Biochemist: This site asks a binder to cover exposed hydrocarbon while accommodating the charged groups around it. What are the molecules?

Structural biologist: The target is an OB domain-containing protein from Candidatus Lokiarchaeota, and the binder is a helical, 90-residue minibinder. All structures and binding effects here are computed, not measured.

Biochemist: The target sequence is MSNHYAKQRIVKEITNDDERIQVTGYIKNRIDNENIMLDDKTGEVKVKLIKIDDFNFKENDLINVIGDLELQSNGEKVINADIIQDMNKLNFEYYQKLYKLKKEFDK

The starting binder is MSKKLTKEELRQLILIEMADILANFGVITEKTYIKLLKAIVEGDDKAQKKLMKKLKKLFKKFKKKSKKGKKYGVDYVYKIVNKLVELVEE

Predicted complex (target, then binder):
């Protein structure tokens, strides 16, 4: 089922086993009308926008990308986004540090 | 000189973690989580205080329903966020 809760990830920890994920990061650049590169300071990931009706974000906007992980034929991991959220009012540094701390705290 | 979390930034982090836990354990749906995240990030002080009350009520229900609600409750959220504050303010 494709509608289960999206698991929070940082780019460097995305695995082939991930299904529905969310990644928060900065738009590094627009690749074309249907693709962006997202940089969350741990890595870069391509995001498909084909399901997004109105993409009104620009380079360096902070966004949360929710969607399904796709493995491309070249082995590249791509997020097929169906939800984009404006996160520009988020304190990203602390948000990401909290994510990393949660991982250690639950051990 | 050293960057401190403002009260609003701290509350934002607490609310986000609360929403994540509730969604992860099925107390709220993904649709509800998405709406909450938007409200938390975009909300002013008044809106965030209202959301805090709302999410605390959901945590009371979560606590009654399961061992997971007793372990991953409001006290757990504050413990993690307080640990983050310690690490940042060193």
């Amino acid at each position: 089922m494709s509608n289960h809760y999206a698991k929070q990830r940082i780019v460097k920890e995305i695995t082939n086993d991930d299904e529905r994920i969310q990644v928060t990061g900065y738009i590094k650049n627009r690749i074309d009308n249907e693709n962006i590169m997202l940089d969350d300071k741990t890595g870069e990931v391509k995001v498909k926008l084909i399901k997004i009706d109105d993409f009104n974000f620009k380079e360096n906007d902070l966004i949360n990308v929710i969607g399904d992980l796709e493995l491309q034929s070249n082995g590249e991991k791509v997020i097929n986004a169906d939800i984009i959220q404006d996160m520009n009012k988020l304190n990203f540094e602390y948000y990401q540090k909290l994510y990393k701390l949660k991982k250690e705290f639950d051990k | 000189m050293s960057k401190k979390l403002t009260k609003e930034e701290l509350r934002q982090l607490i609310l986000i973690e609360m929403a994540d836990i509730l969604a992860n354990f099925g107390v709220i749906t993904e649709k509800t989580y998405i709406k909450l995240l938007k409200a938390i990030v975009e909300g002013d002080d008044k809106a965030q205080k209202k959301l805090m009350k709302k999410l605390k009520k959901l945590f009371k229900k979560f606590k009654k329903k399961s061992k997971k609600g007793k372990k991953y409750g409001v006290d757990y959220v504050y413990k993690i966020v307080n640990k983050l504050v310690e690490l940042v303010e060193e």

Is predicted binding worse or better with V41Y and Y76R?

Structural biologist: Worse, so we keep the start as the working design. Binder Val41 lies against target Met87, Lys89 and Leu90; tyrosine loses Lys89, and binder Gln12 loses its hydrogen bonds to that loop. Arg76 keeps tyrosine's contact with target Phe105 and adds a salt bridge to Asp106. Crowding at 41 is plausible, but either mutation could be responsible.

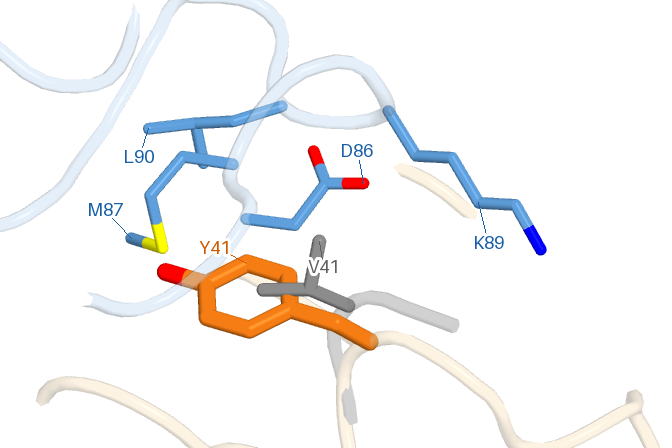
V41Y beside Asp86, Met87, Lys89 and Leu90, with the old side chain gray, the new one orange and target residues blue. The close-ups each come from a single predicted structure, whose polar contacts are dashed; only those that persist from model to model count as bonds in the text.

Biochemist: Say whether E17W with K79H raises predicted binding.

Structural biologist: It doesn't; it lowers it. Trp17, in the first helix, reaches target Leu98 but gives up glutamate's salt bridge to Lys102, which may be the cost. His79 touches target Phe105 as lysine does.

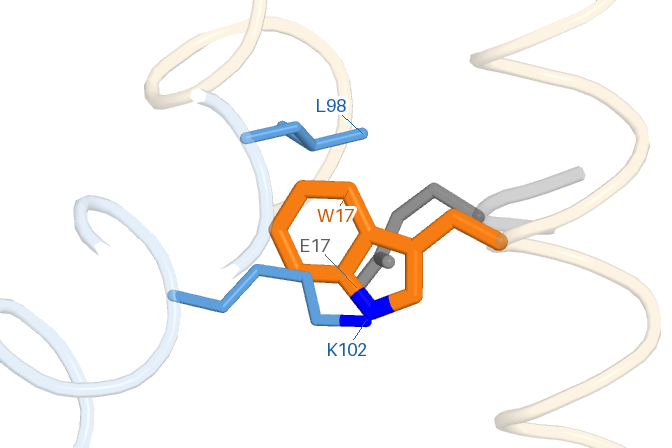
E17W with target Leu98 and Lys102.

Biochemist: Consider Y33I and K83R. Do they raise, lower or preserve predicted binding?

Structural biologist: They lower it sharply, leaving no reliable bound arrangement. In the working design, Tyr33 on the second helix meets target Tyr5 and hydrogen-bonds to Gln22, while Lys83 touches target Leu101. Isoleucine cannot make that bond, so I suspect Y33I, though neither mutation appears alone.

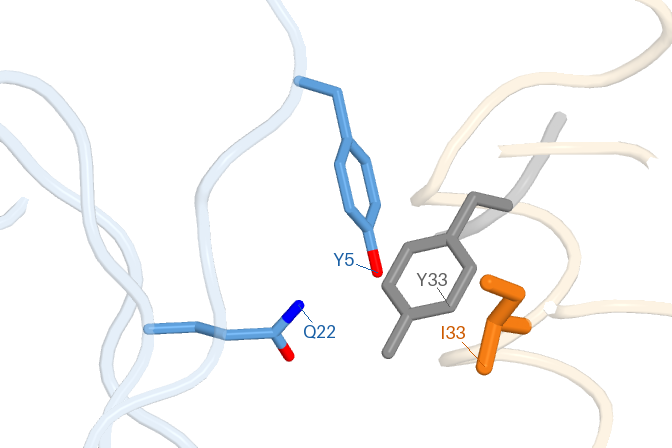
Y33I laid onto the earlier design's pose, near target Tyr5 and Gln22.

Biochemist: How's binding affected by V88M?

Structural biologist: It isn't, really, in the prediction. Near the binder's C-terminus, methionine keeps valine's contact with target Tyr94 and extends to Lys97, without evident benefit. Valine stays.

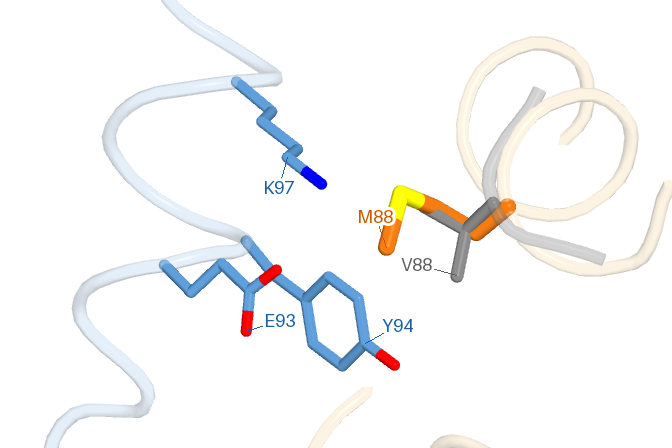
V88M with target Glu93, Tyr94 and Lys97.

Biochemist: Is predicted binding worse or better with N24K?

Structural biologist: Better, and this becomes the working design. Both residues rest against target Tyr5 from the first helix. Lysine's methylenes may suit the ring, but binder Tyr33 loses Tyr5 and Glu30 loses its hydrogen bond to target Ala6, so the contacts don't explain the gain.

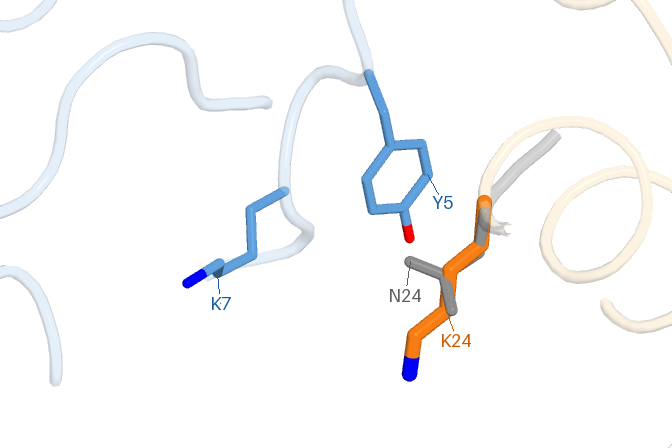
N24K with target Tyr5 and Lys7.

Biochemist: Say whether Y76L with K79I raises predicted binding.

Structural biologist: It doesn't; it lowers it. Both fifth-helix positions let go of target Phe105, and tyrosine's hydrogen bond to Asp106 disappears. The branched side chains probably lack the reach, and a new salt bridge from binder Lys24 to Asp106 doesn't compensate.

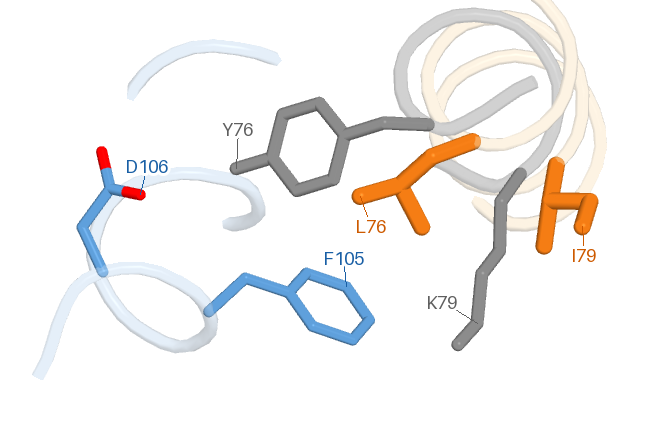
Y76L and K79I with target Phe105 and Asp106.

Biochemist: Consider K38N. Does it raise, lower or preserve predicted binding?

Structural biologist: Preserves it. Lys38 on the second helix only grazes target Gln85, whereas asparagine hydrogen-bonds to it. Binder Glu42 also pairs with target Lys89, but binder Leu84 loses target Leu98. These changes may cancel, and we keep lysine.

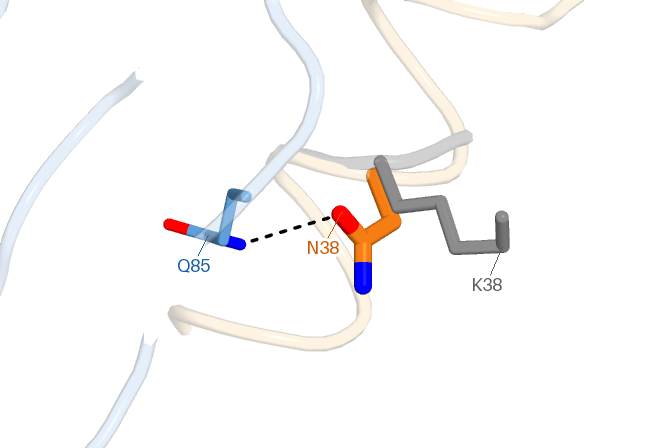
K38N with target Gln85.

Biochemist: How's binding affected by E30Y and V88A?

Structural biologist: Hardly at all, by the prediction, so neither is kept. Position 30 trades a salt bridge to target Arg20 for contact with Tyr5 and Ala6 and a hydrogen bond to Gln22, while binder Asp20 loses Tyr5. Ala88 still reaches target Tyr94, again suggesting that size matters little there.

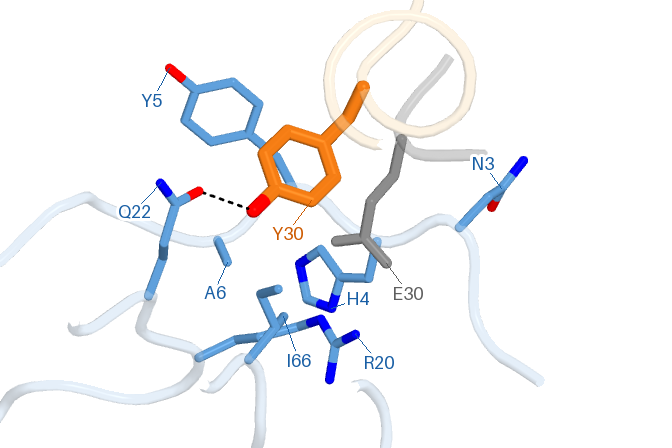
E30Y among target residues including Tyr5, Ala6, Arg20 and Gln22.

Biochemist: Is predicted binding worse or better with D20N and E42D?

Structural biologist: Neither; it is about unchanged, and we keep the working design. Binder Asp20 hydrogen-bonds to target Tyr5, touches Gln8 and pairs with Lys102; asparagine only brushes them. Shortening Glu42 removes a close approach to the like-charged target Asp86. That relief may offset the loss, or neither may matter much.

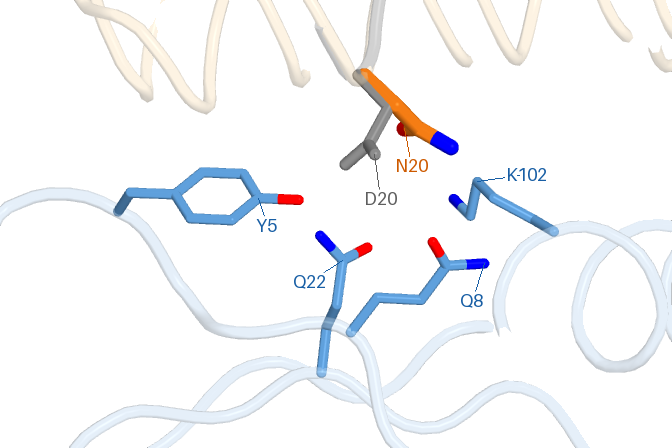
D20N with target Tyr5, Gln8, Gln22 and Lys102.

Biochemist: Say whether K79M raises predicted binding.

Structural biologist: It doesn't; binding is flat, so lysine stays. Methionine lies along target Phe105 just as lysine does, suggesting that the long chain matters more than its charge.

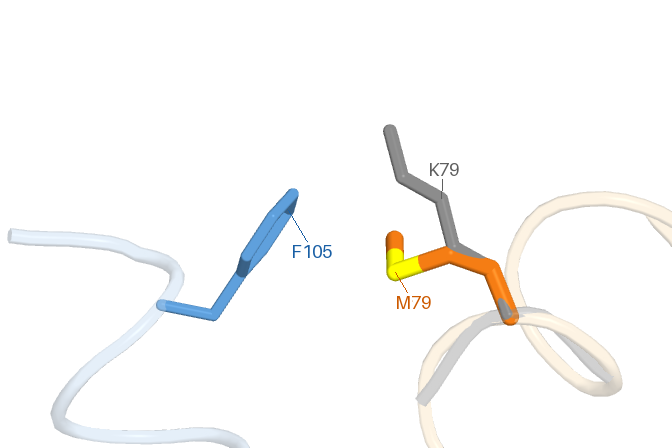
K79M with target Phe105.

Biochemist: Consider K61E and I80L. Do they raise, lower or preserve predicted binding?

Structural biologist: They raise it, and both enter the working design. Ile80 here contacts target Leu98, Lys102 and Phe105; leucine, branching farther from the backbone, also reaches Leu101. Position 61 on the third helix has no persistent target contact either way. A better fit at 80 is the likelier cause, though the charge reversal could contribute.

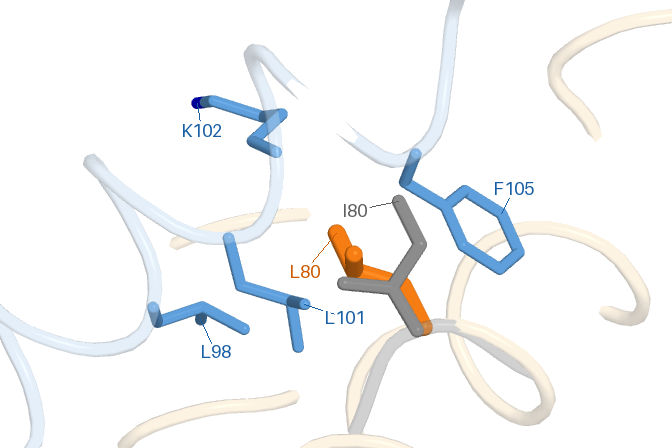
I80L with target Leu98, Leu101, Lys102 and Phe105.

Biochemist: How's binding affected by E17D and Y76F?

Structural biologist: Negatively, in the prediction. Asp17 retains the salt bridge to target Lys102, but its nonpolar contact shifts to Leu98. Phe76 keeps target Phe105 but lacks the hydroxyl that bonds to Asp106. Both losses could matter.

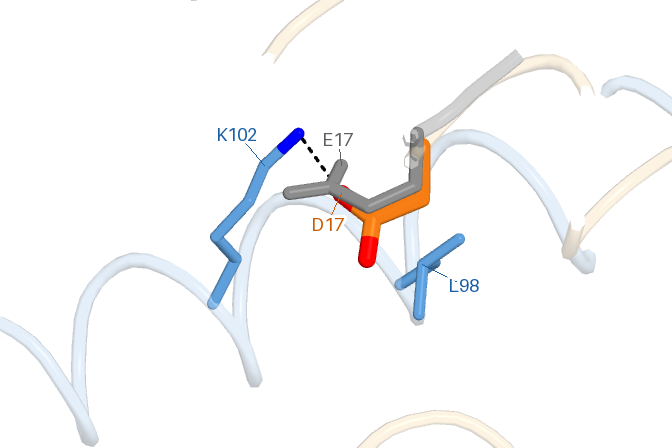
E17D with target Leu98 and Lys102.

Biochemist: Is predicted binding worse or better with L84I?

Structural biologist: Worse. Isoleucine keeps leucine's contacts with target Lys97 and Leu98 and adds Leu101. However, binder Leu13 loses target Tyr95 and Leu98, and binder Val81 loses Leu98 too. Branching close to the backbone may disturb how the neighbors settle.

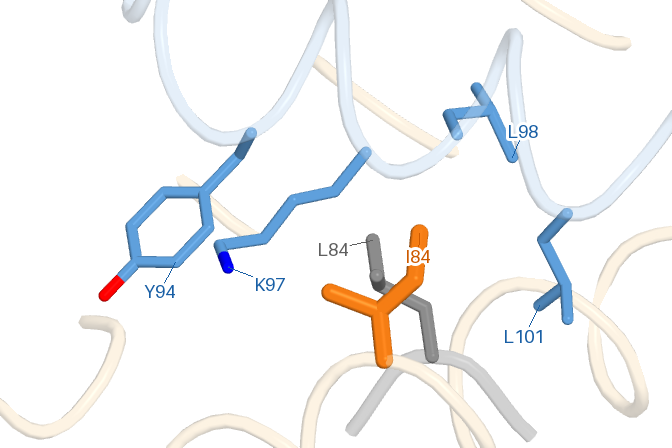
L84I with target Tyr94, Lys97, Leu98 and Leu101.

Biochemist: Say whether L80Y raises predicted binding.

Structural biologist: It doesn't; it lowers it. Tyrosine keeps target Leu98, Lys102 and Phe105 but misses Leu101, which binder Lys83 also loses. The rigid ring seems to fit this patch less well than leucine.

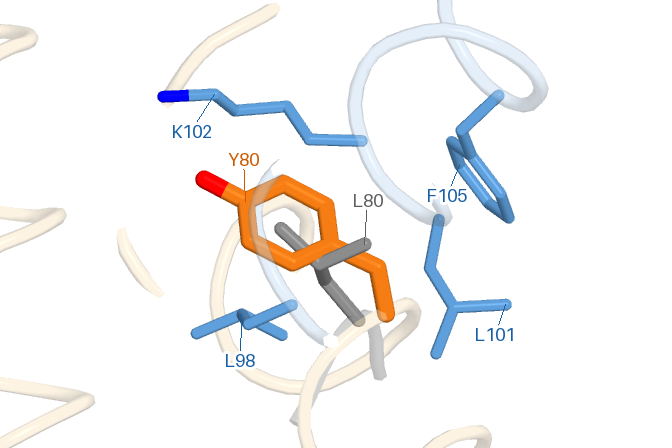
L80Y with target Leu98, Leu101, Lys102 and Phe105.

Biochemist: Consider L87A. Does it raise, lower or preserve predicted binding?

Structural biologist: Preserves it, though leucine stays. Alanine no longer reaches target Leu101, but binder Leu84 picks up that contact, perhaps covering the loss.

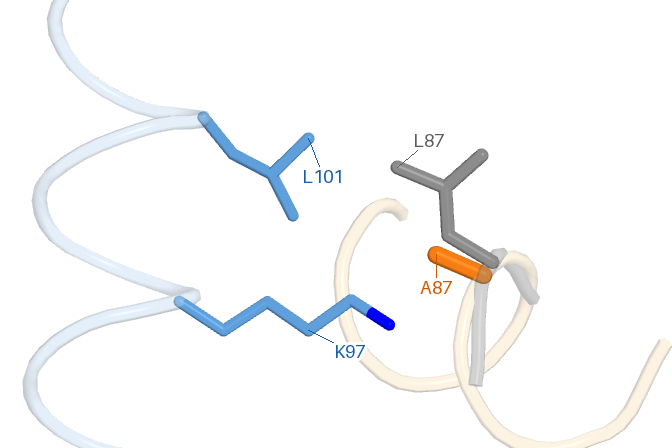
L87A with target Lys97 and Leu101.

Biochemist: How's binding affected by Q12I and L80E?

Structural biologist: Negatively, as modelled. Isoleucine cannot reproduce Gln12's hydrogen bonds to the backbone of target Lys89 and Asn91. Glu80 gives up all of leucine's contacts, plausibly because a carboxylate resists burial in a nonpolar patch. Either could account for the decline.

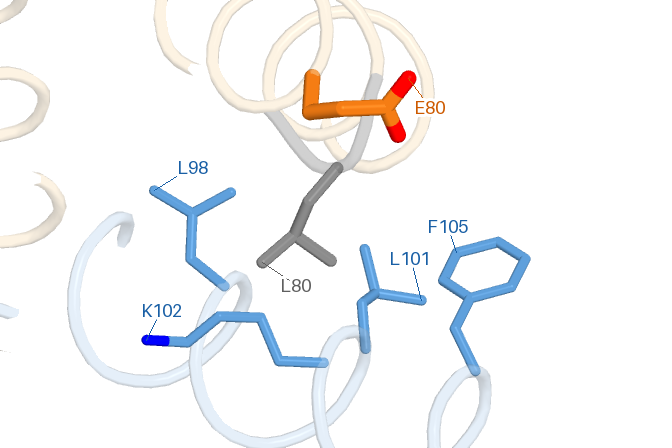
L80E with target Leu98, Leu101, Lys102 and Phe105.

Biochemist: Is predicted binding worse or better with L5M and D20L?

Structural biologist: Better, and both are kept. Met5, in the N-terminal loop, meets target Tyr94 as leucine does. Leu20 lies against target Gln8, giving up aspartate's hydrogen bond to Tyr5 and salt bridge to Lys102. Leucine may be cheaper to strip of water, but asparagine, also uncharged, brings no gain alongside E42D, and Met5 may contribute.

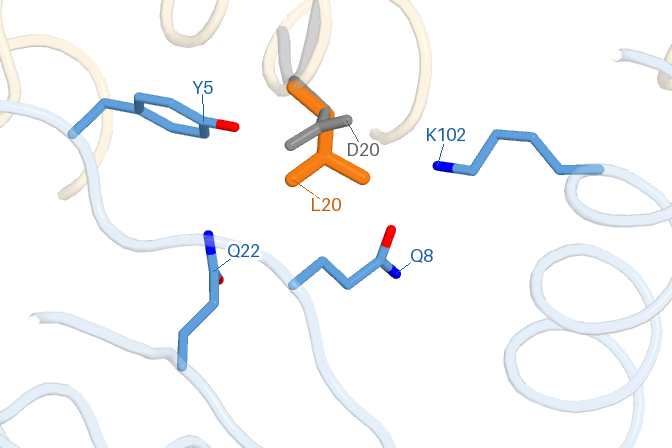
D20L with target Tyr5, Gln8, Gln22 and Lys102.

Biochemist: Which design is best overall?

Structural biologist: This last one, carrying L5M, D20L, N24K, K61E and I80L. Its predicted binding is far better than the start's, with a confidently modelled interface. Its sequence is MSKKMTKEELRQLILIEMALILAKFGVITEKTYIKLLKAIVEGDDKAQKKLMKKLKKLFKEFKKKSKKGKKYGVDYVYKLVNKLVELVEE

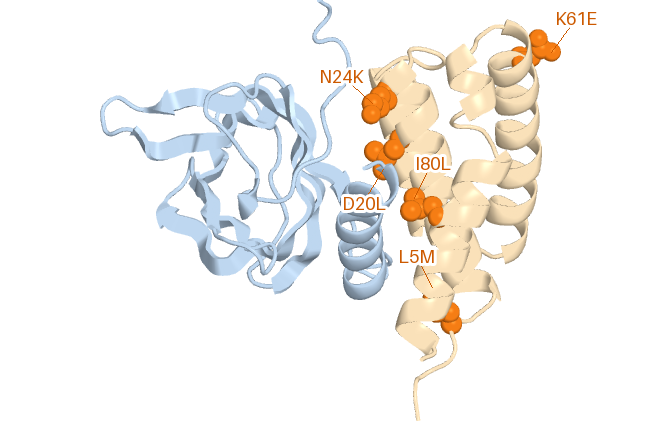
The final complex, with the target pale blue, the binder pale orange and side chains that differ from the start as orange spheres.

Biochemist: So what does this target want from a binder?

Structural biologist: The predictions favor aliphatic side chains along the target helix bearing Tyr94, Leu98, Leu101 and Phe105, especially leucine at binder positions 80 and 84. Binder Leu13 and Ile16 also cover that helix, while Ile34 and Leu37 cover target Ile66, Ile83 and Met87, though these go unmutated. Lysine is favored at binder position 24, and leucine at 20 together with methionine at 5.

The predictions also favor keeping binder Gln12, Glu17, Tyr33 and Tyr76 for their polar contacts, and a compact Val41, although that evidence comes from paired mutations. Positions 38, 87 and 88 look tolerant, and 79 accepts lysine or methionine. Avoid tyrosine and probably glutamate at 80, and isoleucine at 84, where an added contact comes with losses among the neighbors.